A glutamate on an exposed β-strand sits at the heart of this binding site, offering a charged tip, a short hydrocarbon stalk and, beside it, backbone that another chain can pair with. The target is a bacterial gamma-butyrobetaine hydroxylase-like N-terminal domain-containing protein, and the binder is a helical miniprotein of 93 residues.

Target sequence: MASPIPVEINHRKEKGVVRVTWEDGHVGEYGCGYLRGYCPCALCQGHGAKIKFIEVPDAKLAEISAVGNYAIQFTWQDGHNTGIYTFDYLKSLCPCPECNRSKDR

Starting binder: HREIKRAMRRALAKGFRGQSRREMLRFMRIVRRNRRLLRRLAPPSVARAFFRAHRRAEMAVLIVDGDSDELPPGAGEPLDALERATRRIFAYL

Co-folded model of the target and the binder:
């Protein structure tokens, strides 16, 4: 199973979303609050086995940075920057109906 | 075959640093569309080096803020490397 490859990650400040275009042409739009709430870092998630949504009001993105060739890092305006979102993880979070059909949602 | 040869010829003639972001994304899409062909026509070592440089350049232009058509500030060296690798693999087309 090939890892998903993004070709563009666009922060749309006016919409409060991050738009990801994948190599296969698929496009996902992720709300900034949604991404912040699913931050995978230990500070957000603790030592639990499953990642949980944790609401952070008014999450505003400051910066997106590449991490190697496999992940990105978000820096939030409150200074939070400890989450490393692998491309696999980012794809698993895609909120579009097509991606969620196979997840029994 | 003609699509990727034309795309590489045009990009080499203009210079990779001279591309707009939209032009560079189009070039990268054409490369992805022709991945199998390039691996067939070029020696494995040349193809590997090309795709390594291509991936590095993709990561350098990956992140965009809004509608800017300018290449990101850190893309210069990755694009230089991709240009050199493109010139080399082009010899097999």
């Amino acid at each position: 199973m090939a890892s998903p490859i993004p070709v563009e990650i666009n922060h749309r400040k006016e919409k409060g979303v991050v738009r990801v275009t994948w190599e296969d042409g698929h496009v996902g739009e992720y709300g900034c609050g949604y991404l912040r709430g699913y931050c995978p870092c230990a500070l957000c998630q603790g030592h639990g086995a499953k990642i949980k949504f944790i609401e952070v009001p008014d999450a505003k993105l400051a910066e997106i940075s590449a991490v190697g060739n496999y992940a990105i890092q978000f820096t939030w305006q409150d200074g939070h920057n400890t989450g490393i979102y692998t491309f696999d993880y980012l794809k698993s979070l895609c909120p579009c109906p097509e991606c969620n059909r196979s997840k029994d949602r | 075959h003609r699509e990727i040869k034309r795309a590489m010829r045009r990009a080499l003639a203009k210079g990779f640093r001279g591309q707009s972001r939209r032009e560079m994304l189009r070039f990268m899409r054409i490369v992805r569309r022709n991945r199998r062909l390039l691996r067939r026509l070029a020696p494995p070592s040349v193809a590997r080096a090309f795709f390594r440089a291509h991936r590095r350049a993709e990561m350098a232009v990956l992140i965009v803020d809004g509608d800017s058509d300018e290449l990101p500030p850190g893309a210069g060296e990755p694009l230089d490397a991709l240009e050199r690798a493109t010139r080399r693999i082009f010899a097999y087309l």

All structures and outcomes here are computed rather than measured, with each effect judged by comparing predicted interfaces.

The glutamate is the target's Glu8, which initially forms a salt bridge with binder Arg21. Binder Leu62, at the end of helix 3, and Val64, in the following loop, hydrogen-bond to the backbone of the same strand. Each round mutates the working design, meaning the best binder so far, and is compared with it.

## Round 1: M59V and G66T

With M59V and G66T, the binder is predicted to bind far worse. Its Met59, in helix 3, had rested against target Asn69 and Phe87, while the backbone of its loop residue Gly66 bonded to target Asn10. The variant cannot be placed reliably. Valine may lack methionine's reach, or threonine may restrict the loop.

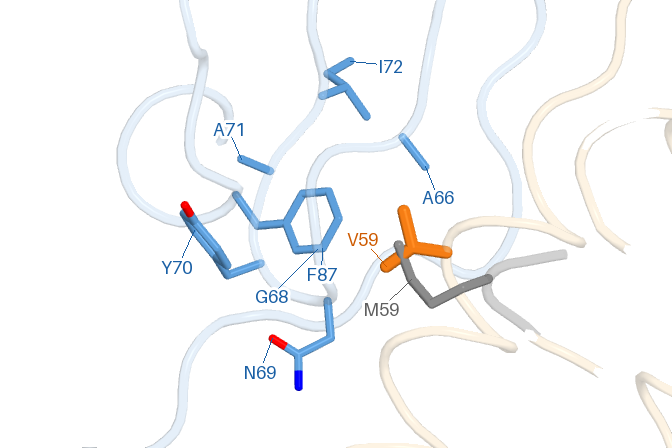
M59V near target Asn69 and Phe87, with the old side chain gray, the new one orange and target residues blue. The close-ups each come from a single predicted structure, whose polar contacts are dashed; the text counts only contacts that most of the models share.

## Round 2: L62R and V64Y

L62R and V64Y together make predicted binding much worse. Binder Leu62 had lain along target Pro6 through Ile9, and binder Val64 against target Glu8 and Asn10. No dependable complex emerges, perhaps because a charge suits leucine's largely nonpolar setting poorly, though the bulky tyrosine could also be responsible.

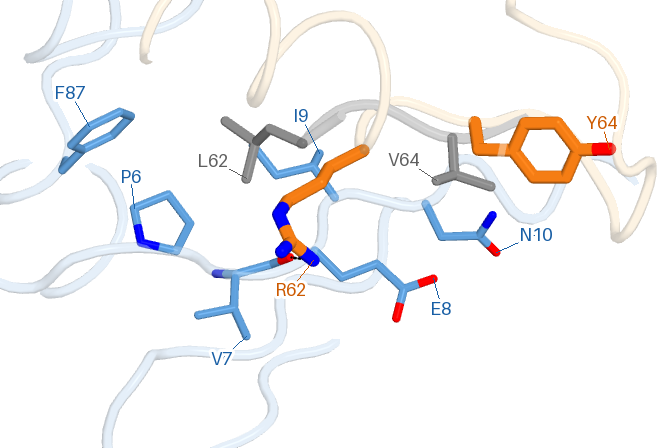
L62R and V64Y beside target Pro6 through Asn10 and Phe87.

## Round 3: V64G and F90L

The variant carrying V64G and F90L is predicted to bind better and becomes the working design. Binder Gly64 gives up valine's packing but keeps the backbone hydrogen bonds to target Ile9 and His11. In binder helix 2, Leu25 now touches target Glu8, and Arg21 trades its salt bridge for a hydrogen bond to target Asn10, which binder Gly66 releases.

Removing the side chain may let helix 2 settle against the strand. Position 90, in binder helix 4, has no lasting target contact before or after, but its contribution cannot be separated.

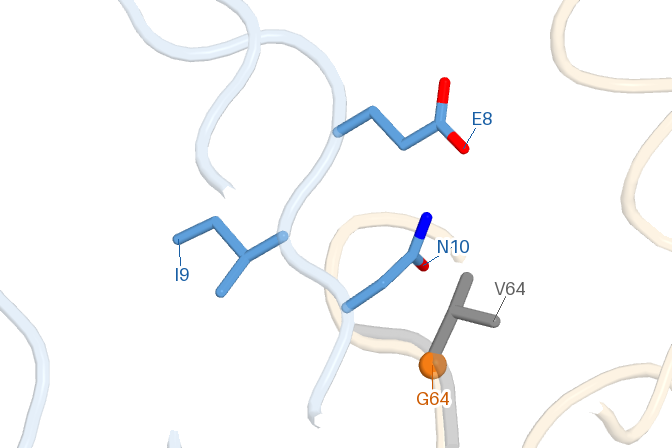
V64G beside target Glu8, Ile9 and Asn10.

## Round 4: R35K and I63Q

Combining R35K with I63Q gives a design predicted to bind far worse. Binder Arg35, in helix 2, had paired with target Glu23, and the binder's loop residue Ile63 had covered target Ile64, Ser65 and Ala66 on another strand. The new arrangement is uncertain. Since lysine keeps the charge, polar glutamine is the likelier cause, although neither is tested alone.

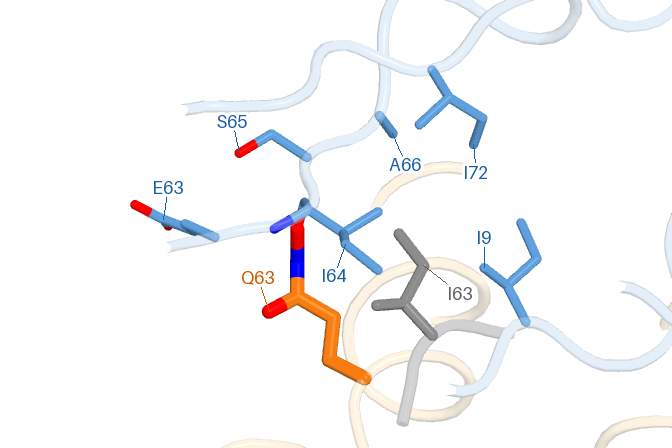
I63Q near target Ile64, Ser65 and Ala66.

## Round 5: G64S

G64S alone leaves predicted binding about the same. The serine keeps the backbone pairing and adds hydrogen bonds to target Glu8 and Asn10, while binder Gly66 bonds to target Asn10 and Arg12. Binder Arg21 swings from target Asn10 back to Glu8, and binder Leu25 loses its contact. Gains and losses seem to cancel, and glycine stays.

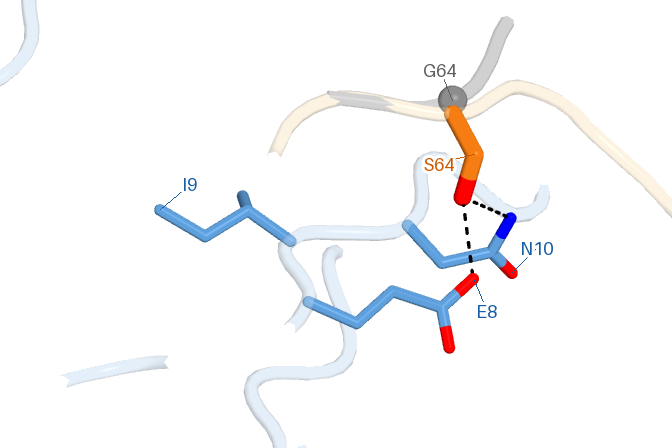
G64S beside target Glu8, Ile9 and Asn10.

## Round 6: D67R

After the charge reversal D67R, the design is predicted to bind better. The binder's loop residue Asp67, originally paired with target Arg12, has no consistent partner by this stage. Arginine reaches target Glu14 and forms a salt bridge, which plausibly explains the gain. The mutation is kept.

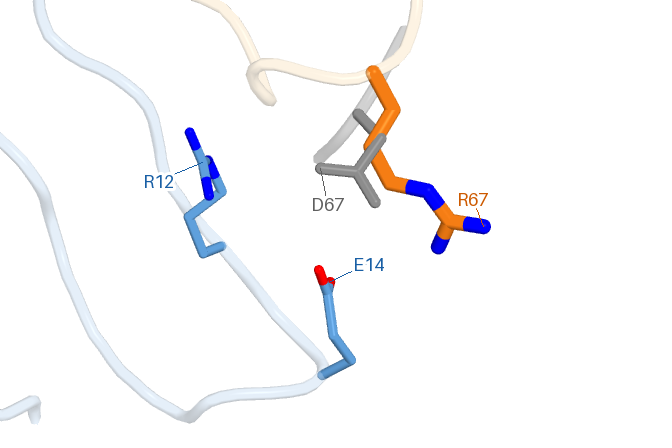
D67R with target Arg12 and Glu14.

## Round 7: H1P and Y92A

H1P and Y92A yield a binder predicted to bind better, and both join the working design. Neither the binder's first residue nor position 92, in helix 4, holds a target contact before or after, and the salt bridge from binder Arg67 to target Glu14 fades. The contacts do not explain this improvement.

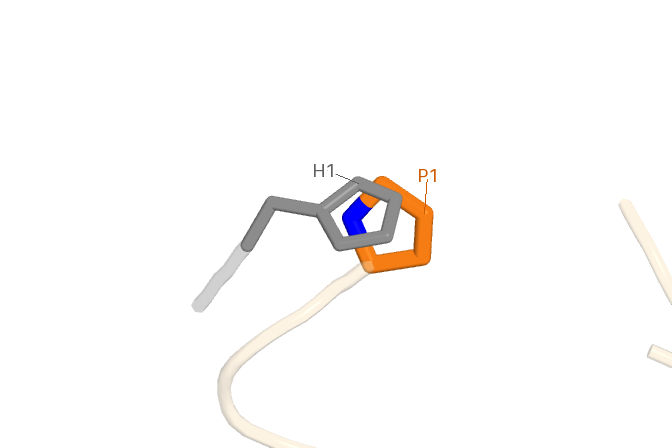
H1P, with no target residue close enough to be drawn.

## Round 8: G64V

Restoring valine through G64V makes the predicted binding far worse. Valine again leans on target Glu8 and Asn10, but binder Arg21 loses its bond to that asparagine and binder Leu25 leaves the glutamate. Binder Leu62 gains contact with target Phe87, while binder Arg67 approaches the like-charged target Arg12. This single reversal supports glycine's part in round 3 and suggests that a side chain here displaces more useful contacts.

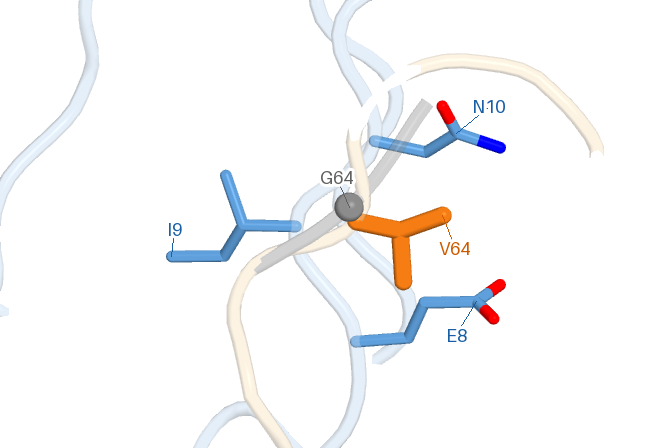
G64V beside target Glu8, Ile9 and Asn10.

## Round 9: R21Q and M59Q

The pair R21Q and M59Q produces a variant predicted to bind much worse. In the working design, Arg21 now engages both target Glu8 and Asn10, while binder Met59 lies against target Asn69 and Phe87. Glutamine removes the charge at one site and adds polarity at the other. Either could matter, and there is no trustworthy structure to inspect.

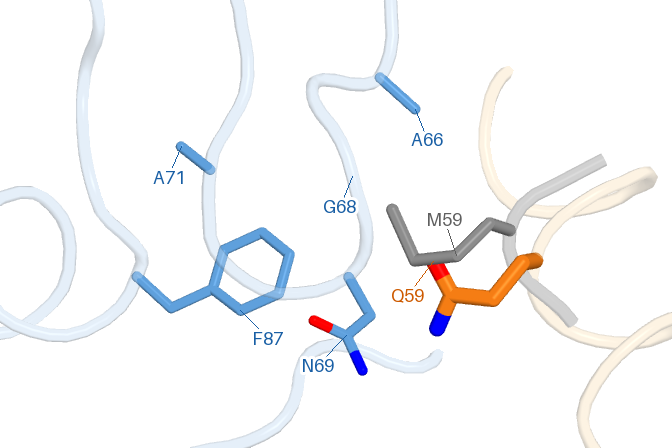
M59Q near target Asn69 and Phe87.

## Round 10: R21K and R32P

Predicted binding is far worse with R21K and R32P. Binder Arg32 had stretched across target Val7 and Glu23, forming a salt bridge with the latter, and the variant finds no convincing position. Proline removes that charge and probably disturbs helix 2, while lysine may fail to span target Glu8 and Asn10 as arginine does.

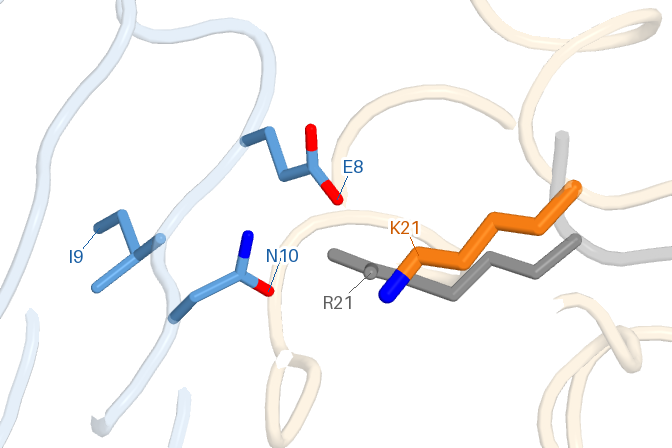
R21K beside target Glu8, Ile9 and Asn10.

## Round 11: R21K and M59L

When R21K comes with M59L, the binder is predicted to bind much worse. Its placement is too uncertain to show what becomes of the contacts to target Glu8, Asn10, Asn69 and Phe87. Charge and hydrophobicity are both preserved, so shape may matter, whether arginine's broad, flat tip, methionine's unbranched chain or both.

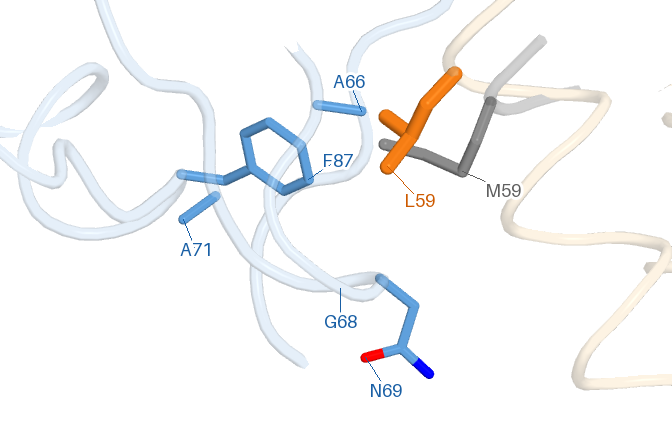
M59L near target Asn69 and Phe87.

## Round 12: G64S

Applied to the current working design, G64S gives far worse predicted binding. Serine retains the backbone pairing and bonds to target Asn10, while binder Arg21 loses its own bond there. Binder Gly66 gains a backbone bond to target His11, but binder Arg67 sits near the positive target Arg12.

In round 5, where this mutation was neutral, serine also bonded to target Glu8 and binder position 67 was still aspartate. Those differences may explain the contrast, and they are a reason to judge a mutation afresh when its surroundings change.

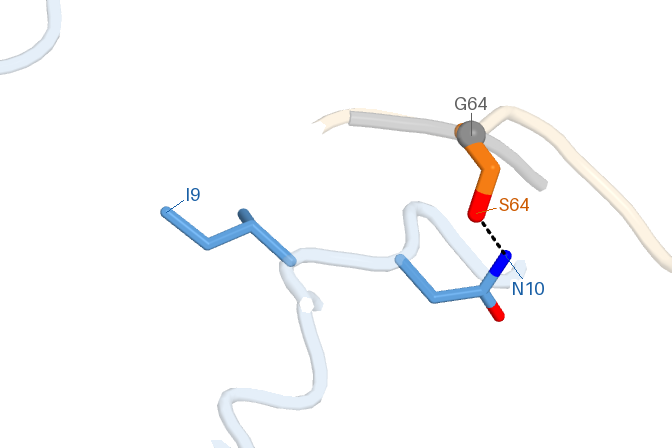
G64S beside target Ile9 and Asn10.

## Round 13: R22K

The R22K variant is predicted to bind about as well as the working design. Although this helix 2 position neighbors binder Arg21, neither side chain engages the target consistently, which fits the neutral result. Arginine remains.

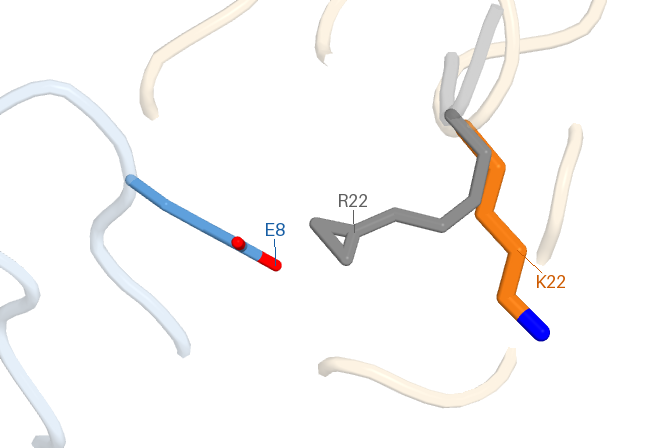
R22K with target Glu8.

## Round 14: R21L and I63W

R21L plus I63W leaves the binder predicted to bind far worse. Leucine cannot reproduce arginine's polar bonds to target Glu8 and Asn10, and tryptophan may be too large for isoleucine's place against target Ile64 through Ala66. Without a reliable complex, both explanations are tentative.

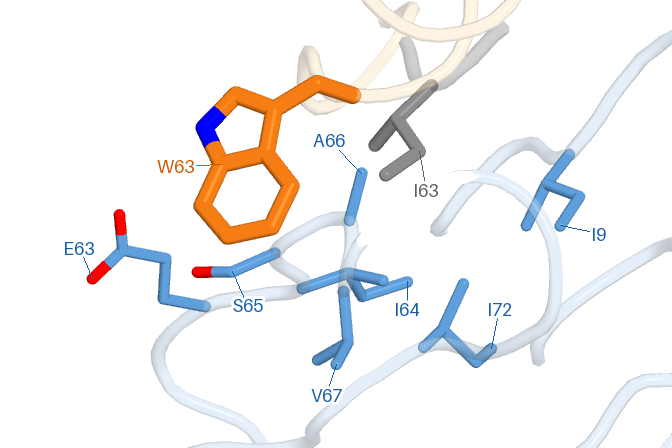
I63W laid onto the earlier design's pose, near target Ile64, Ser65 and Ala66.

## Round 15: G64Y

With G64Y, binding is predicted to be much worse. Tyrosine preserves the backbone pairing, lies against target Glu8 and Asn10 and hydrogen-bonds to both, and neighboring loop residues gain contacts too. However, binder Arg21 loses target Asn10, and binder Leu62 loses target Glu8. As with valine, the added contacts appear to be worth less than those displaced.

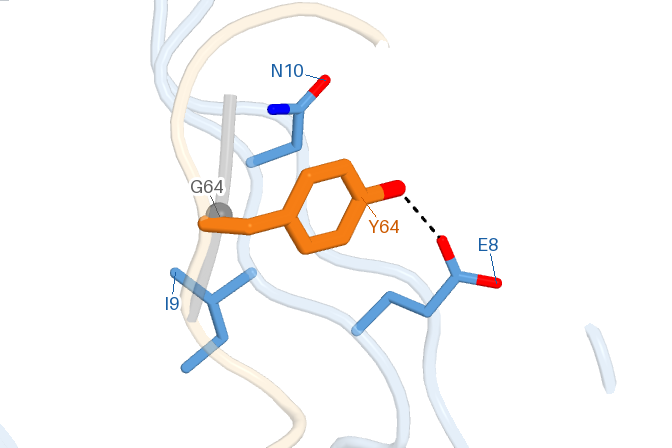
G64Y beside target Glu8, Ile9 and Asn10.

## Round 16: R22K and R67K

R22K and R67K make no appreciable difference to predicted binding, and neither is adopted. Binder position 22 still lacks a partner, while binder Lys67 forms a salt bridge with target Glu14, which arginine only grazes. An exposed ion pair competes with water, so this one may add little.

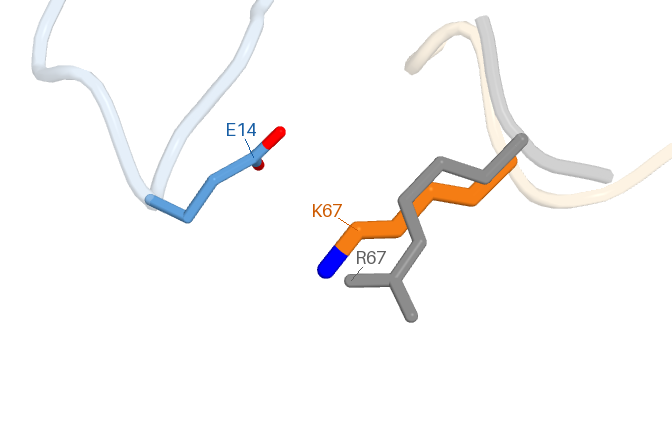
R67K with target Glu14.

## Round 17: L62F and I63W

A design bearing L62F and I63W is predicted to bind far worse. Binder Phe62 keeps the backbone bond to target Ile9 and reaches target Ile72, but leaves Glu8. Binder Trp63 touches only target Ile64, giving up Ser65 and Ala66, and binder Gly66 loses its bond to target Asn10. Together, the larger rings seem to fit this surface less closely than the aliphatic side chains.

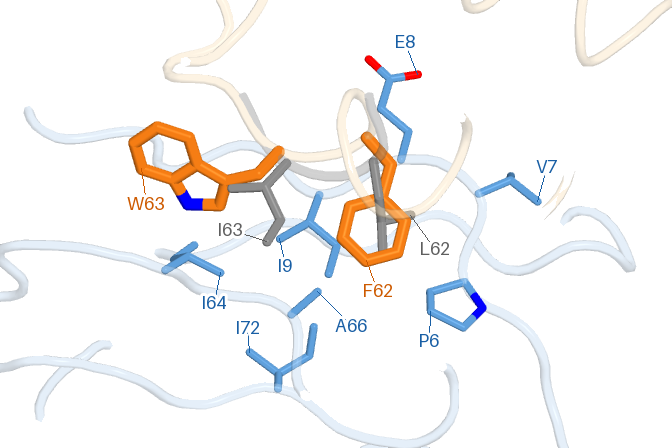
L62F and I63W among target Pro6 through Ile9, Ile64, Ala66 and Ile72.

## Round 18: R21K and R32V

Much worse binding is predicted for R21K with R32V. Binder Lys21 keeps the salt bridge to target Glu8 but lacks the bond to Asn10, and the short binder Val32 scarcely reaches target Glu23. Binder Gly64 also loses its backbone bond to target His11. New packing by binder Arg55 on target Ile5 and binder Leu62 on target Phe87 apparently cannot compensate, and the cost cannot be assigned to either mutation alone.

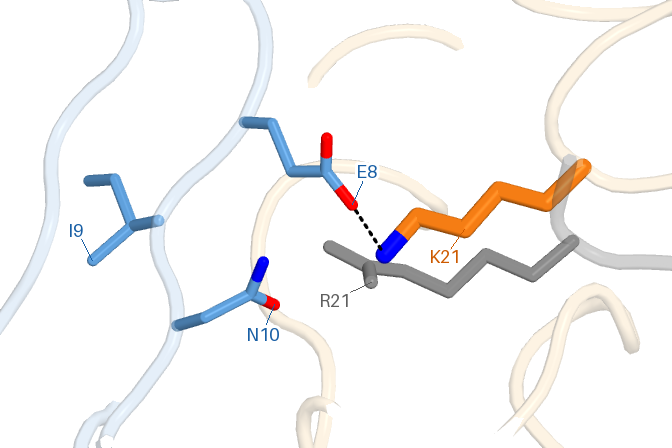
R21K beside target Glu8, Ile9 and Asn10.

## What this target wants from a binder

The best design overall is the one from round 7. It carries H1P, V64G, D67R, F90L and Y92A, and is predicted to bind far better than the start, in a confidently modelled complex.

Final binder: PREIKRAMRRALAKGFRGQSRREMLRFMRIVRRNRRLLRRLAPPSVARAFFRAHRRAEMAVLIGDGRSDELPPGAGEPLDALERATRRILAAL

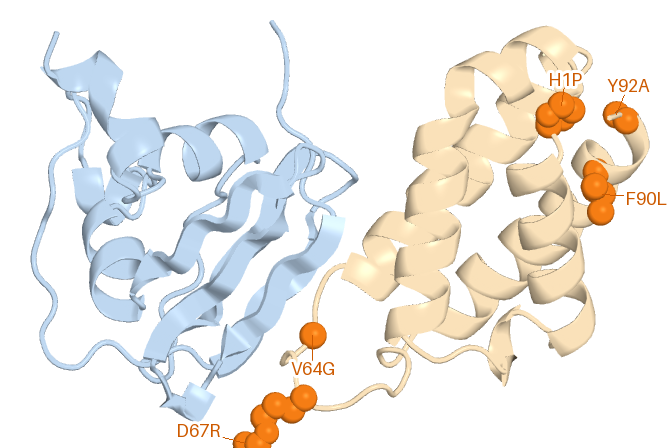
The final complex, with the target pale blue, the binder pale orange and side chains that differ from the start as orange spheres.

The predictions favor a binder whose positions 62 and 64 pair with the backbone of target Ile9 and His11. Glycine suits binder position 64, probably because it leaves room for binder Arg21 to reach target Asn10 as well as Glu8, where binder Leu25 also rests. Valine and tyrosine are costly there, and serine is neutral at best.

Around this pairing, they favor nonaromatic hydrophobic side chains on the binder: Met59 against target Asn69 and Phe87, Leu62 along target Pro6 through Ile9, and Ile63 over target Ile64 through Ala66. Arginines at binder positions 21, 32 and 35 meet the target's Glu8 and Glu23. These preferences rest on paired mutations, so each is individually less certain. At binder position 67, arginine is favored over aspartate and lysine appears to serve equally well, while position 22 accepts either positive residue.

The changes to avoid, by these predictions, are adding a side chain at binder position 64, putting polar or aromatic residues into the binder's hydrophobic patch, and replacing Met59 or the arginines at 21, 32 and 35, even with close chemical relatives.